# Side-chain swaps in a minibinder against Cmr5

The target is the cyanobacterial (Cyanophyceae) CRISPR type III-B/RAMP module-associated protein Cmr5.

Target sequence: MGGYVIECSLKSLICDREGKTNFKDTRVFKQGLSGSQLHSLSKLLETVPALQRAIELDRTNRYRDAWNTVSDIWRNDSLRYSDKMGDKQESQRFIKAIKVLHRFILDQQGETS

Starting binder sequence: SLMELMKKATDYMLNGGSREEILEVFDRMEDRIRREIEKASGKERRAYERMLRNARRLRRFFLRGGNMSRVLMRLVDLIAESYIDMLELQLN

Backbone model:
Amino acid sequence: MGGYVIECSLKSLICDREGKTNFKDTRVFKQGLSGSQLHSLSKLLETVPALQRAIELDRTNRYRDAWNTVSDIWRNDSLRYSDKMGDKQESQRFIKAIKVLHRFILDQQGETS
Amino acid sequence: SLMELMKKATDYMLNGGSREEILEVFDRMEDRIRREIEKASGKERRAYERMLRNARRLRRFFLRGGNMSRVLMRLVDLIAESYIDMLELQLN
């Protein structure tokens, strides 16, 4: 579920950057990615070079660390399916990373009330 | 579950779901949140009440014909905050 949040954040940004109202109309969907790639955080990030560069060049390490945390945990199925209390510290780190990264991605888009 | 309903709404918007289908999912989300409020107390109840306020605000923005990319952005934000709140409740 946490990876889904970041996946949707990236897809929303892609829609915004392409001026589309849904993801199926984007060039990324039609021409760029297919199948399981549409659910790959790394592949989706590659389609937004400005965001990828911002994460890679982050001198504070805040967004880079958040990206690495989400990406590493998302690939490691044991944390995706864990509901044990012993996973609390990993889950708190994952939650913090999702909060930071999600907000950063959405801040790449404008918001009006 | 509530998270499955929120995921469904997001999938419909991402994939060009109809206006009527999206509104039906909002109806079901709000009904489910209200039922969770009835069962909850303290911090859990306040989290669900925040979710309900945000869902109602998003529905109103959607109904006013707001820019669909911004409606999508706000829905993703609602999902993220709701997911985070639910995870934090499970850890405490």

All structures and effects described here come from computational prediction, not measurement.

## Helix 4 and the loop after helix 1

Trial 1 applies S69V+E88P to the starting design, the initial reference. Binder Ser69 grazes target Ser12, Asp16, Lys20 and Gln109, while Glu88 lies against target Ile95 and forms a salt bridge with Lys99. Predicted binding is sharply reduced, and the variant cannot be placed reliably. Proline is the likelier cause, since it removes the charge and can distort a helix.

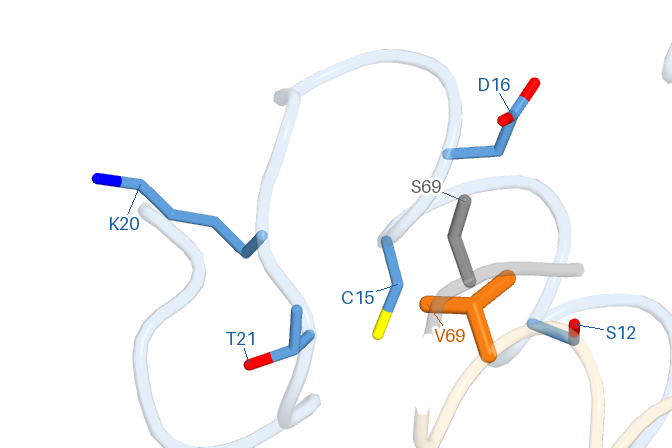
S69V near target Ser12, Asp16 and Lys20, with the old side chain gray, the new one orange and target residues blue. These views use one predicted model apiece and draw its polar contacts as dashes; the discussion ignores those that don't recur across predictions.

Trial 2 is D77N+I84Q. Binder Asp77 hydrogen-bonds to target His102, pairs with Arg103 and touches Leu106; Ile84 rests on target Ile98 and Lys99. Predicted binding is reduced, with no dependable arrangement of the complex. Either the neutralized acid or the polar group on a nonpolar contact could be responsible.

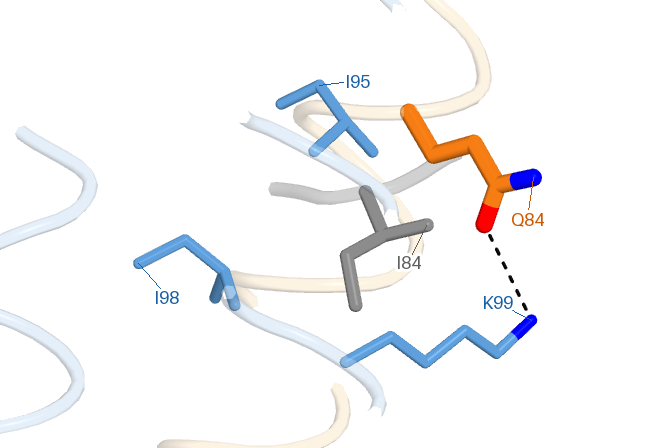
I84Q with target Ile95, Ile98 and Lys99.

In trial 3, G16M+A80Y enlarges binder Gly16, a loop residue brushing target Asn22, and Ala80, which sits against target His102. The result is greatly reduced predicted binding. The pose is uncertain, but tyrosine may crowd His102, or the loop may need glycine's flexibility.

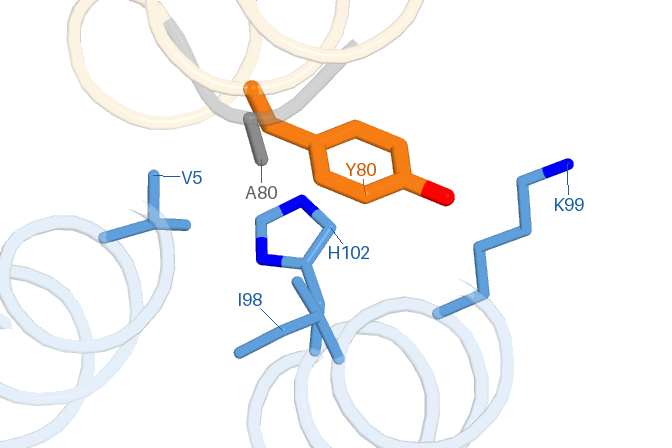
A80Y with target Val5, Ile98, Lys99 and His102.

## Helix 1 and the ends of helix 4

Trial 4 is L14I+M68F. Binder Leu14 contacts target Cys8, Lys11 and Phe23, also sharing a backbone hydrogen bond with Phe23; Met68 touches target Thr21. Predicted binding is reduced, and no trustworthy complex emerges. Both swaps preserve hydrophobicity, so shape may matter here.

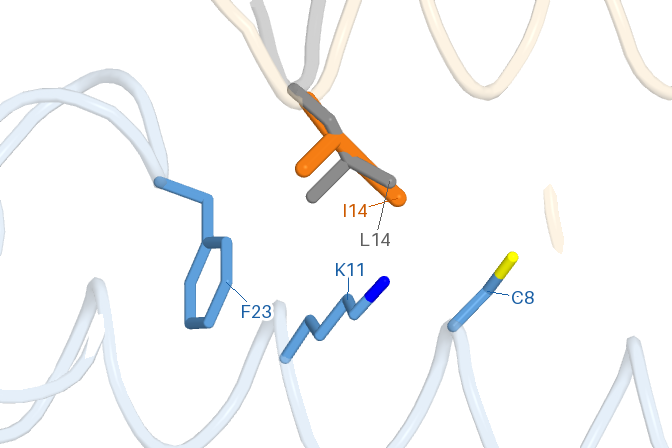
L14I with target Cys8, Lys11 and Phe23.

Trial 5, D11Y+L91W, replaces binder Asp11, hydrogen-bonded to target Tyr4, and Leu91, which lies across target Lys88, Ser91 and Gln92. The pair reduces predicted binding and leaves the placement unresolved. Loss of the carboxylate or the bulk of either ring could explain this.

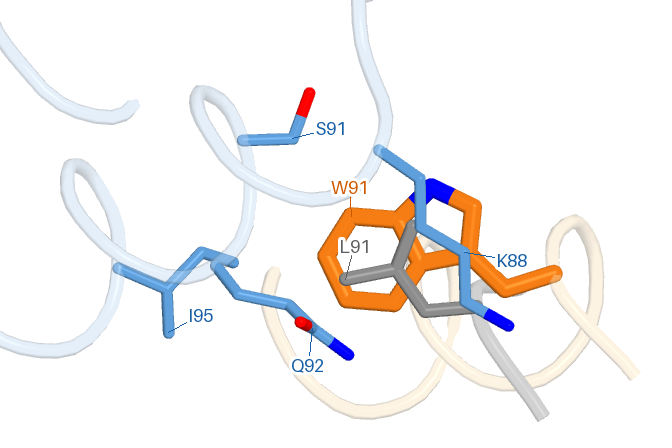
L91W with target Lys88, Ser91, Gln92 and Ile95.

Trial 6, L14I+N15F, alters the binder leucine beside target Phe23 and its neighbor Asn15, which touches target Lys24. Predicted binding is again reduced, without a credible pose. Isoleucine's branching close to the backbone may fit poorly, although L14I is never tested alone.

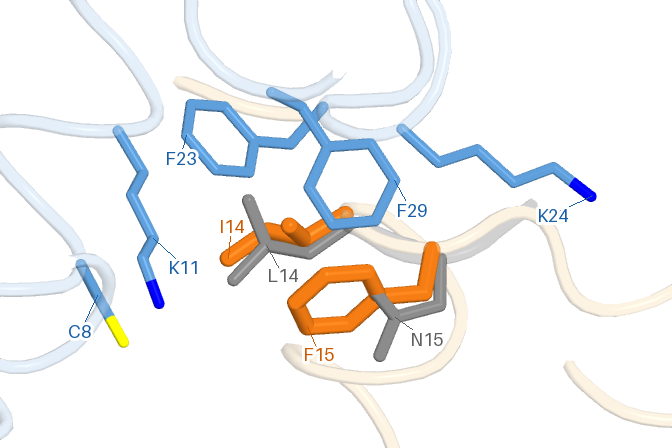
L14I+N15F with target Cys8, Lys11, Phe23 and Lys24.

## Helix 4 near target Leu106 and Ile95

Trial 7 is M73R+L87A. Binder Met73 leans on target Leu106 and Gln109, and Leu87 on target Ile95. Predicted binding is greatly improved, and this variant becomes the reference. Arg73 keeps methionine's contacts and adds a salt bridge to target Asp107 and a hydrogen bond to the Leu106 backbone, despite approaching the positive Arg103. Ala87 still touches Ile95, while binder Val76 and Tyr83 gain contacts with target Leu106 and Ile98, respectively. The new polar bonds and closer seating of the helix may both contribute.

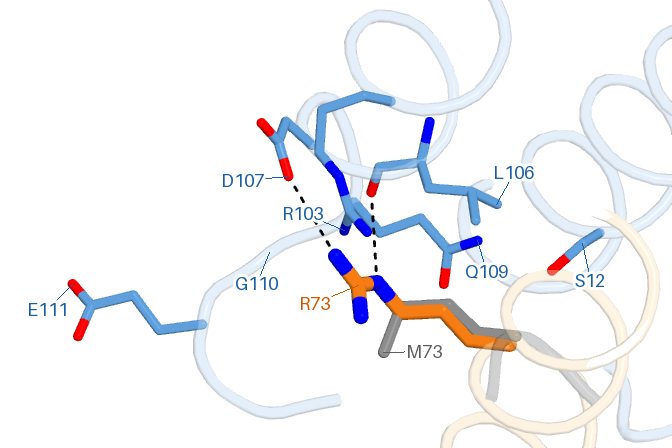
M73R with target Arg103, Leu106, Asp107 and Gln109.

In trial 8, N15S+A87F changes binder Asn15, beside target Lys24, and Ala87, against target Ile95. Predicted binding is reduced. Ser15 retains its contact and Phe87 reaches target Ser91, Phe94 and Ile95, but binder Leu91 loses Ile95. Together with trial 7, this suggests that bulk at position 87 hinders neighboring packing.

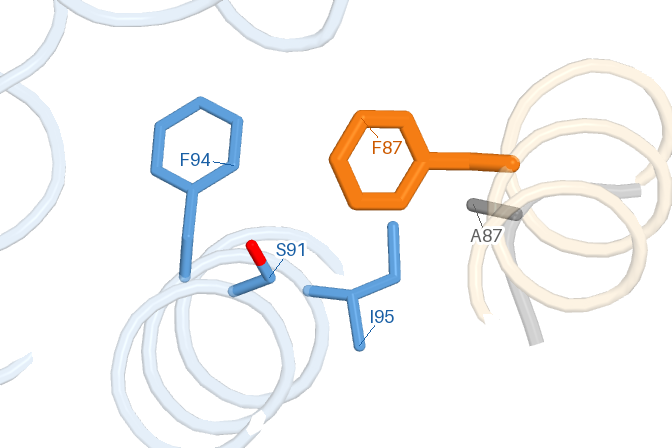
A87F with target Ser91, Phe94 and Ile95.

## Around the target's N-terminal helix

Trial 9 is D11A+Y83R. Binder Asp11 hydrogen-bonds to target Tyr4, and Tyr83 covers target Met1, Gly2, Val5 and Ile98. Predicted binding is strongly reduced, and the docking is unreliable. Plausibly, alanine forfeits the hydrogen bond while arginine brings charge into a largely nonpolar site.

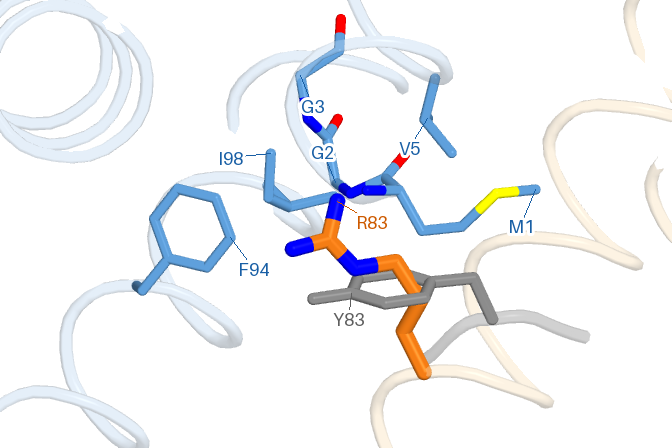
Y83R, overlaid on the reference pose, with target Met1, Gly2, Val5, Phe94 and Ile98.

Trial 10, G16Y+Y83L, changes binder Gly16, lightly touching target Asn22, and the same tyrosine over target Val5 and Ile98. Here too predicted binding is greatly reduced, with no convincing pose. Leucine may not fill the ring's space, though position 16 has now been enlarged in two unfavorable pairs.

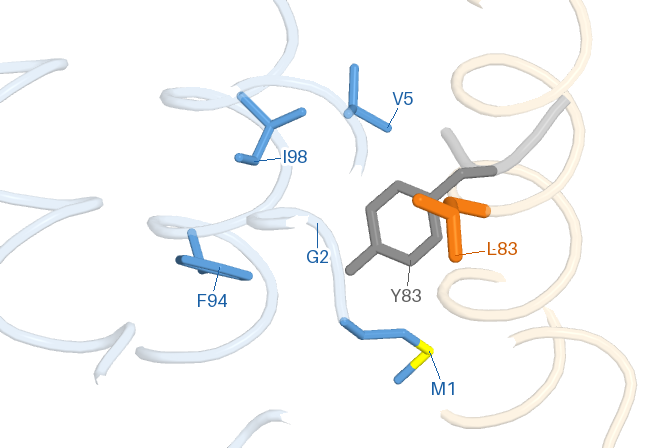
Y83L with target Met1, Gly2, Val5, Phe94 and Ile98.

Trial 11 is L14P+L91N. In the reference, binder Leu14 meets target Lys11 and Phe23, including the backbone bond, and Leu91 meets target Ser91, Gln92 and Ile95. A large reduction in predicted binding follows, and the binder's position is doubtful. Proline probably disturbs the end of helix 1, and asparagine offers less nonpolar surface.

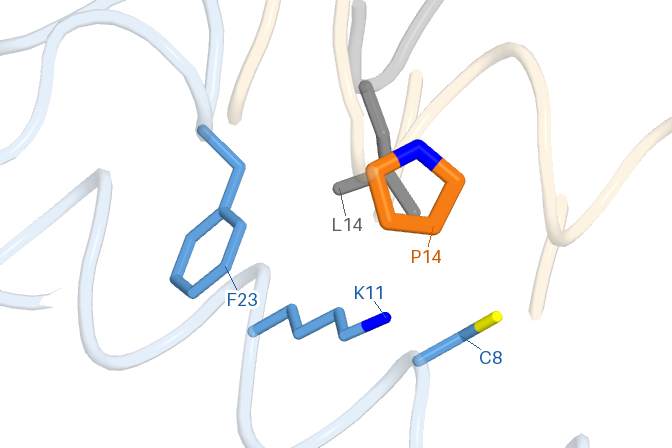
L14P with target Cys8, Lys11 and Phe23.

Trial 12, N15L+L91A, replaces binder Asn15, next to target Lys24, and Leu91, over target Ser91, Gln92 and Ile95. Predicted binding is reduced. Binder residues 14 and 15 gain backbone hydrogen bonds with Lys24, but Ala91 only skims target Lys88, Gln92 and Ile95. The lost packing may outweigh the added bonds.

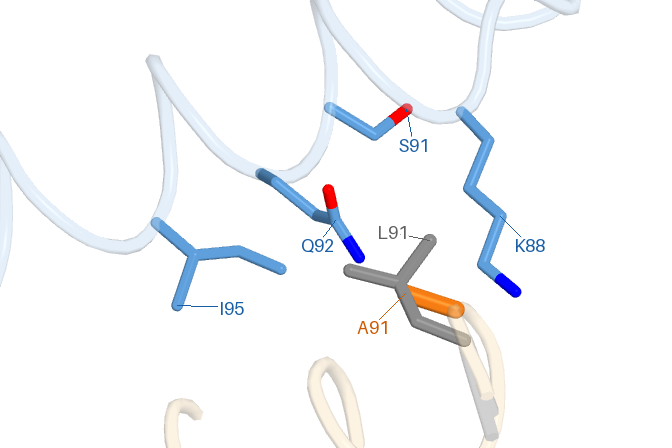
L91A with target Lys88, Ser91, Gln92 and Ile95.

Trial 13 is I79M, at a binder residue touching only target Met1. The swap improves predicted binding and joins the reference. Met79 reaches target Met1, Tyr4, Val5 and Cys8, and binder Glu81 gains packing against target His102. The longer, unbranched side chain probably fills nonpolar space that isoleucine leaves open.

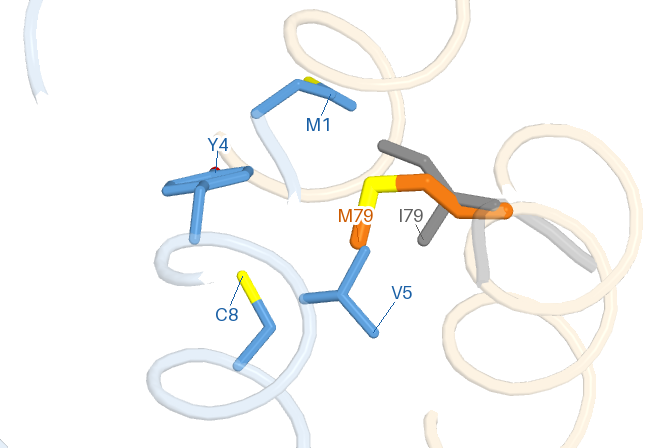
I79M with target Met1, Tyr4, Val5 and Cys8.

## Helix 2 and the interface rim

Trial 14, E24R+V25A, changes binder helix 2 residues with no lasting target contact. Predicted binding is improved, and both swaps are carried forward. Neither new side chain engages the target consistently, so contacts do not explain the gain.

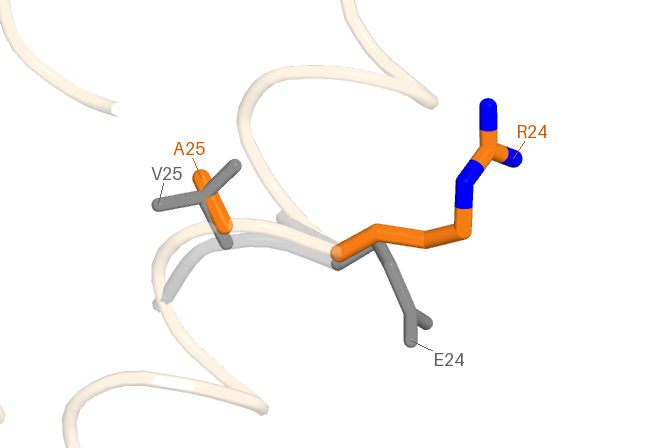
E24R+V25A, with no target residue near enough to draw.

Trial 15 is S69T; binder Ser69 now grazes target Asp16 and Gln109. Predicted binding is essentially unchanged, so the reference stands. Thr69 also brushes target Lys20 and Thr21, apparently too lightly to matter. This tolerance of a valine-shaped residue supports suspecting proline in trial 1.

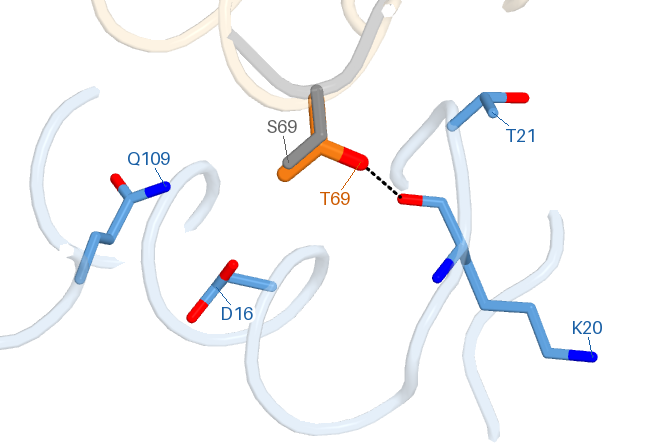
S69T with target Asp16, Lys20, Thr21 and Gln109.

Trial 16 is K7Y+E88A. Binder Lys7 lies against target Tyr4 and hydrogen-bonds to it through the backbone, while Glu88 pairs with target Lys99. Predicted binding is markedly reduced. Tyr7 touches target Tyr4 and Cys8 without that bond, and Ala88 merely grazes Ile95. Binder Asp11 also loses its bond to Tyr4, and binder Leu14 and Leu72 lose packing on target Phe23 and Ser12, respectively. The ring may displace helix 1, compounding the missing salt bridge.

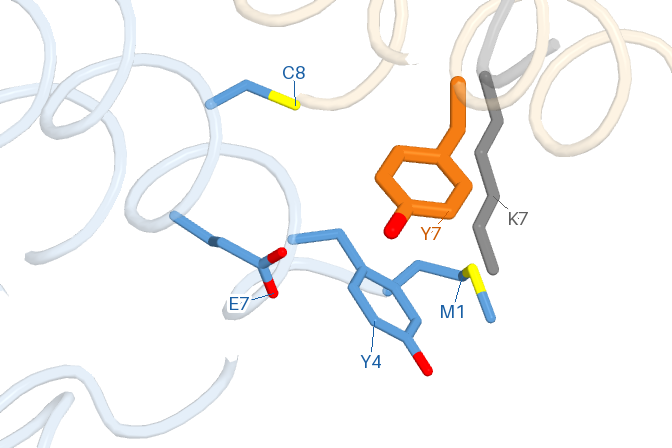
K7Y with target Met1, Tyr4, Glu7 and Cys8.

## What the target wants from a binder

The best design, from trial 14, carries E24R+V25A+M73R+I79M+L87A. Its interface is modelled confidently, and predicted binding is greatly improved over the start.

Final binder sequence: SLMELMKKATDYMLNGGSREEILRAFDRMEDRIRREIEKASGKERRAYERMLRNARRLRRFFLRGGNMSRVLRRLVDLMAESYIDMAELQLN

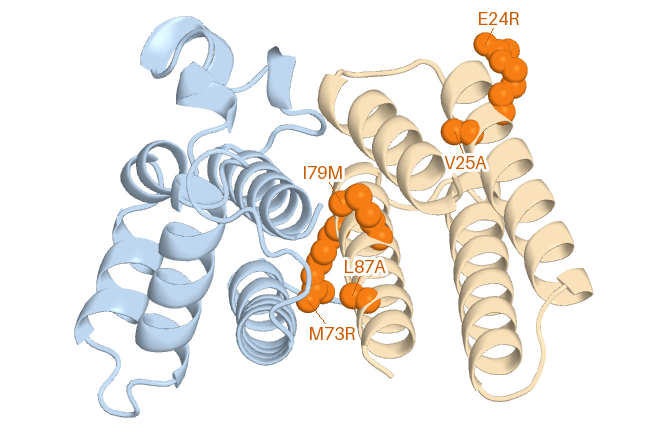
The final complex, with the target pale blue, the binder pale orange and side chains differing from the start as orange spheres.

The predictions favor a helix 4 that combines fitted nonpolar packing with complementary charges. Binder Met79 and aromatic Tyr83 cover the patch around target Met1 and Val5, while Ile84 and Leu91 supply aliphatic contacts with target Ile98 and Ile95. Positions 80 and 87 appear best kept small. Acids at 77 and 81 face target Arg103, an acid at 88 faces Lys99, and arginine at 73 reaches Asp107.

On helix 1, the predictions favor Lys7 and Asp11 bonded to target Tyr4, and Leu14 against target Phe23, followed by Asn15 and Gly16. They disfavor helical prolines, removal of interface acids, replacement of Tyr83 and added rings at positions 7, 80 or 87. Apart from I79M, these preferences rest on paired swaps or modelled contacts, so individual contributions remain inferences.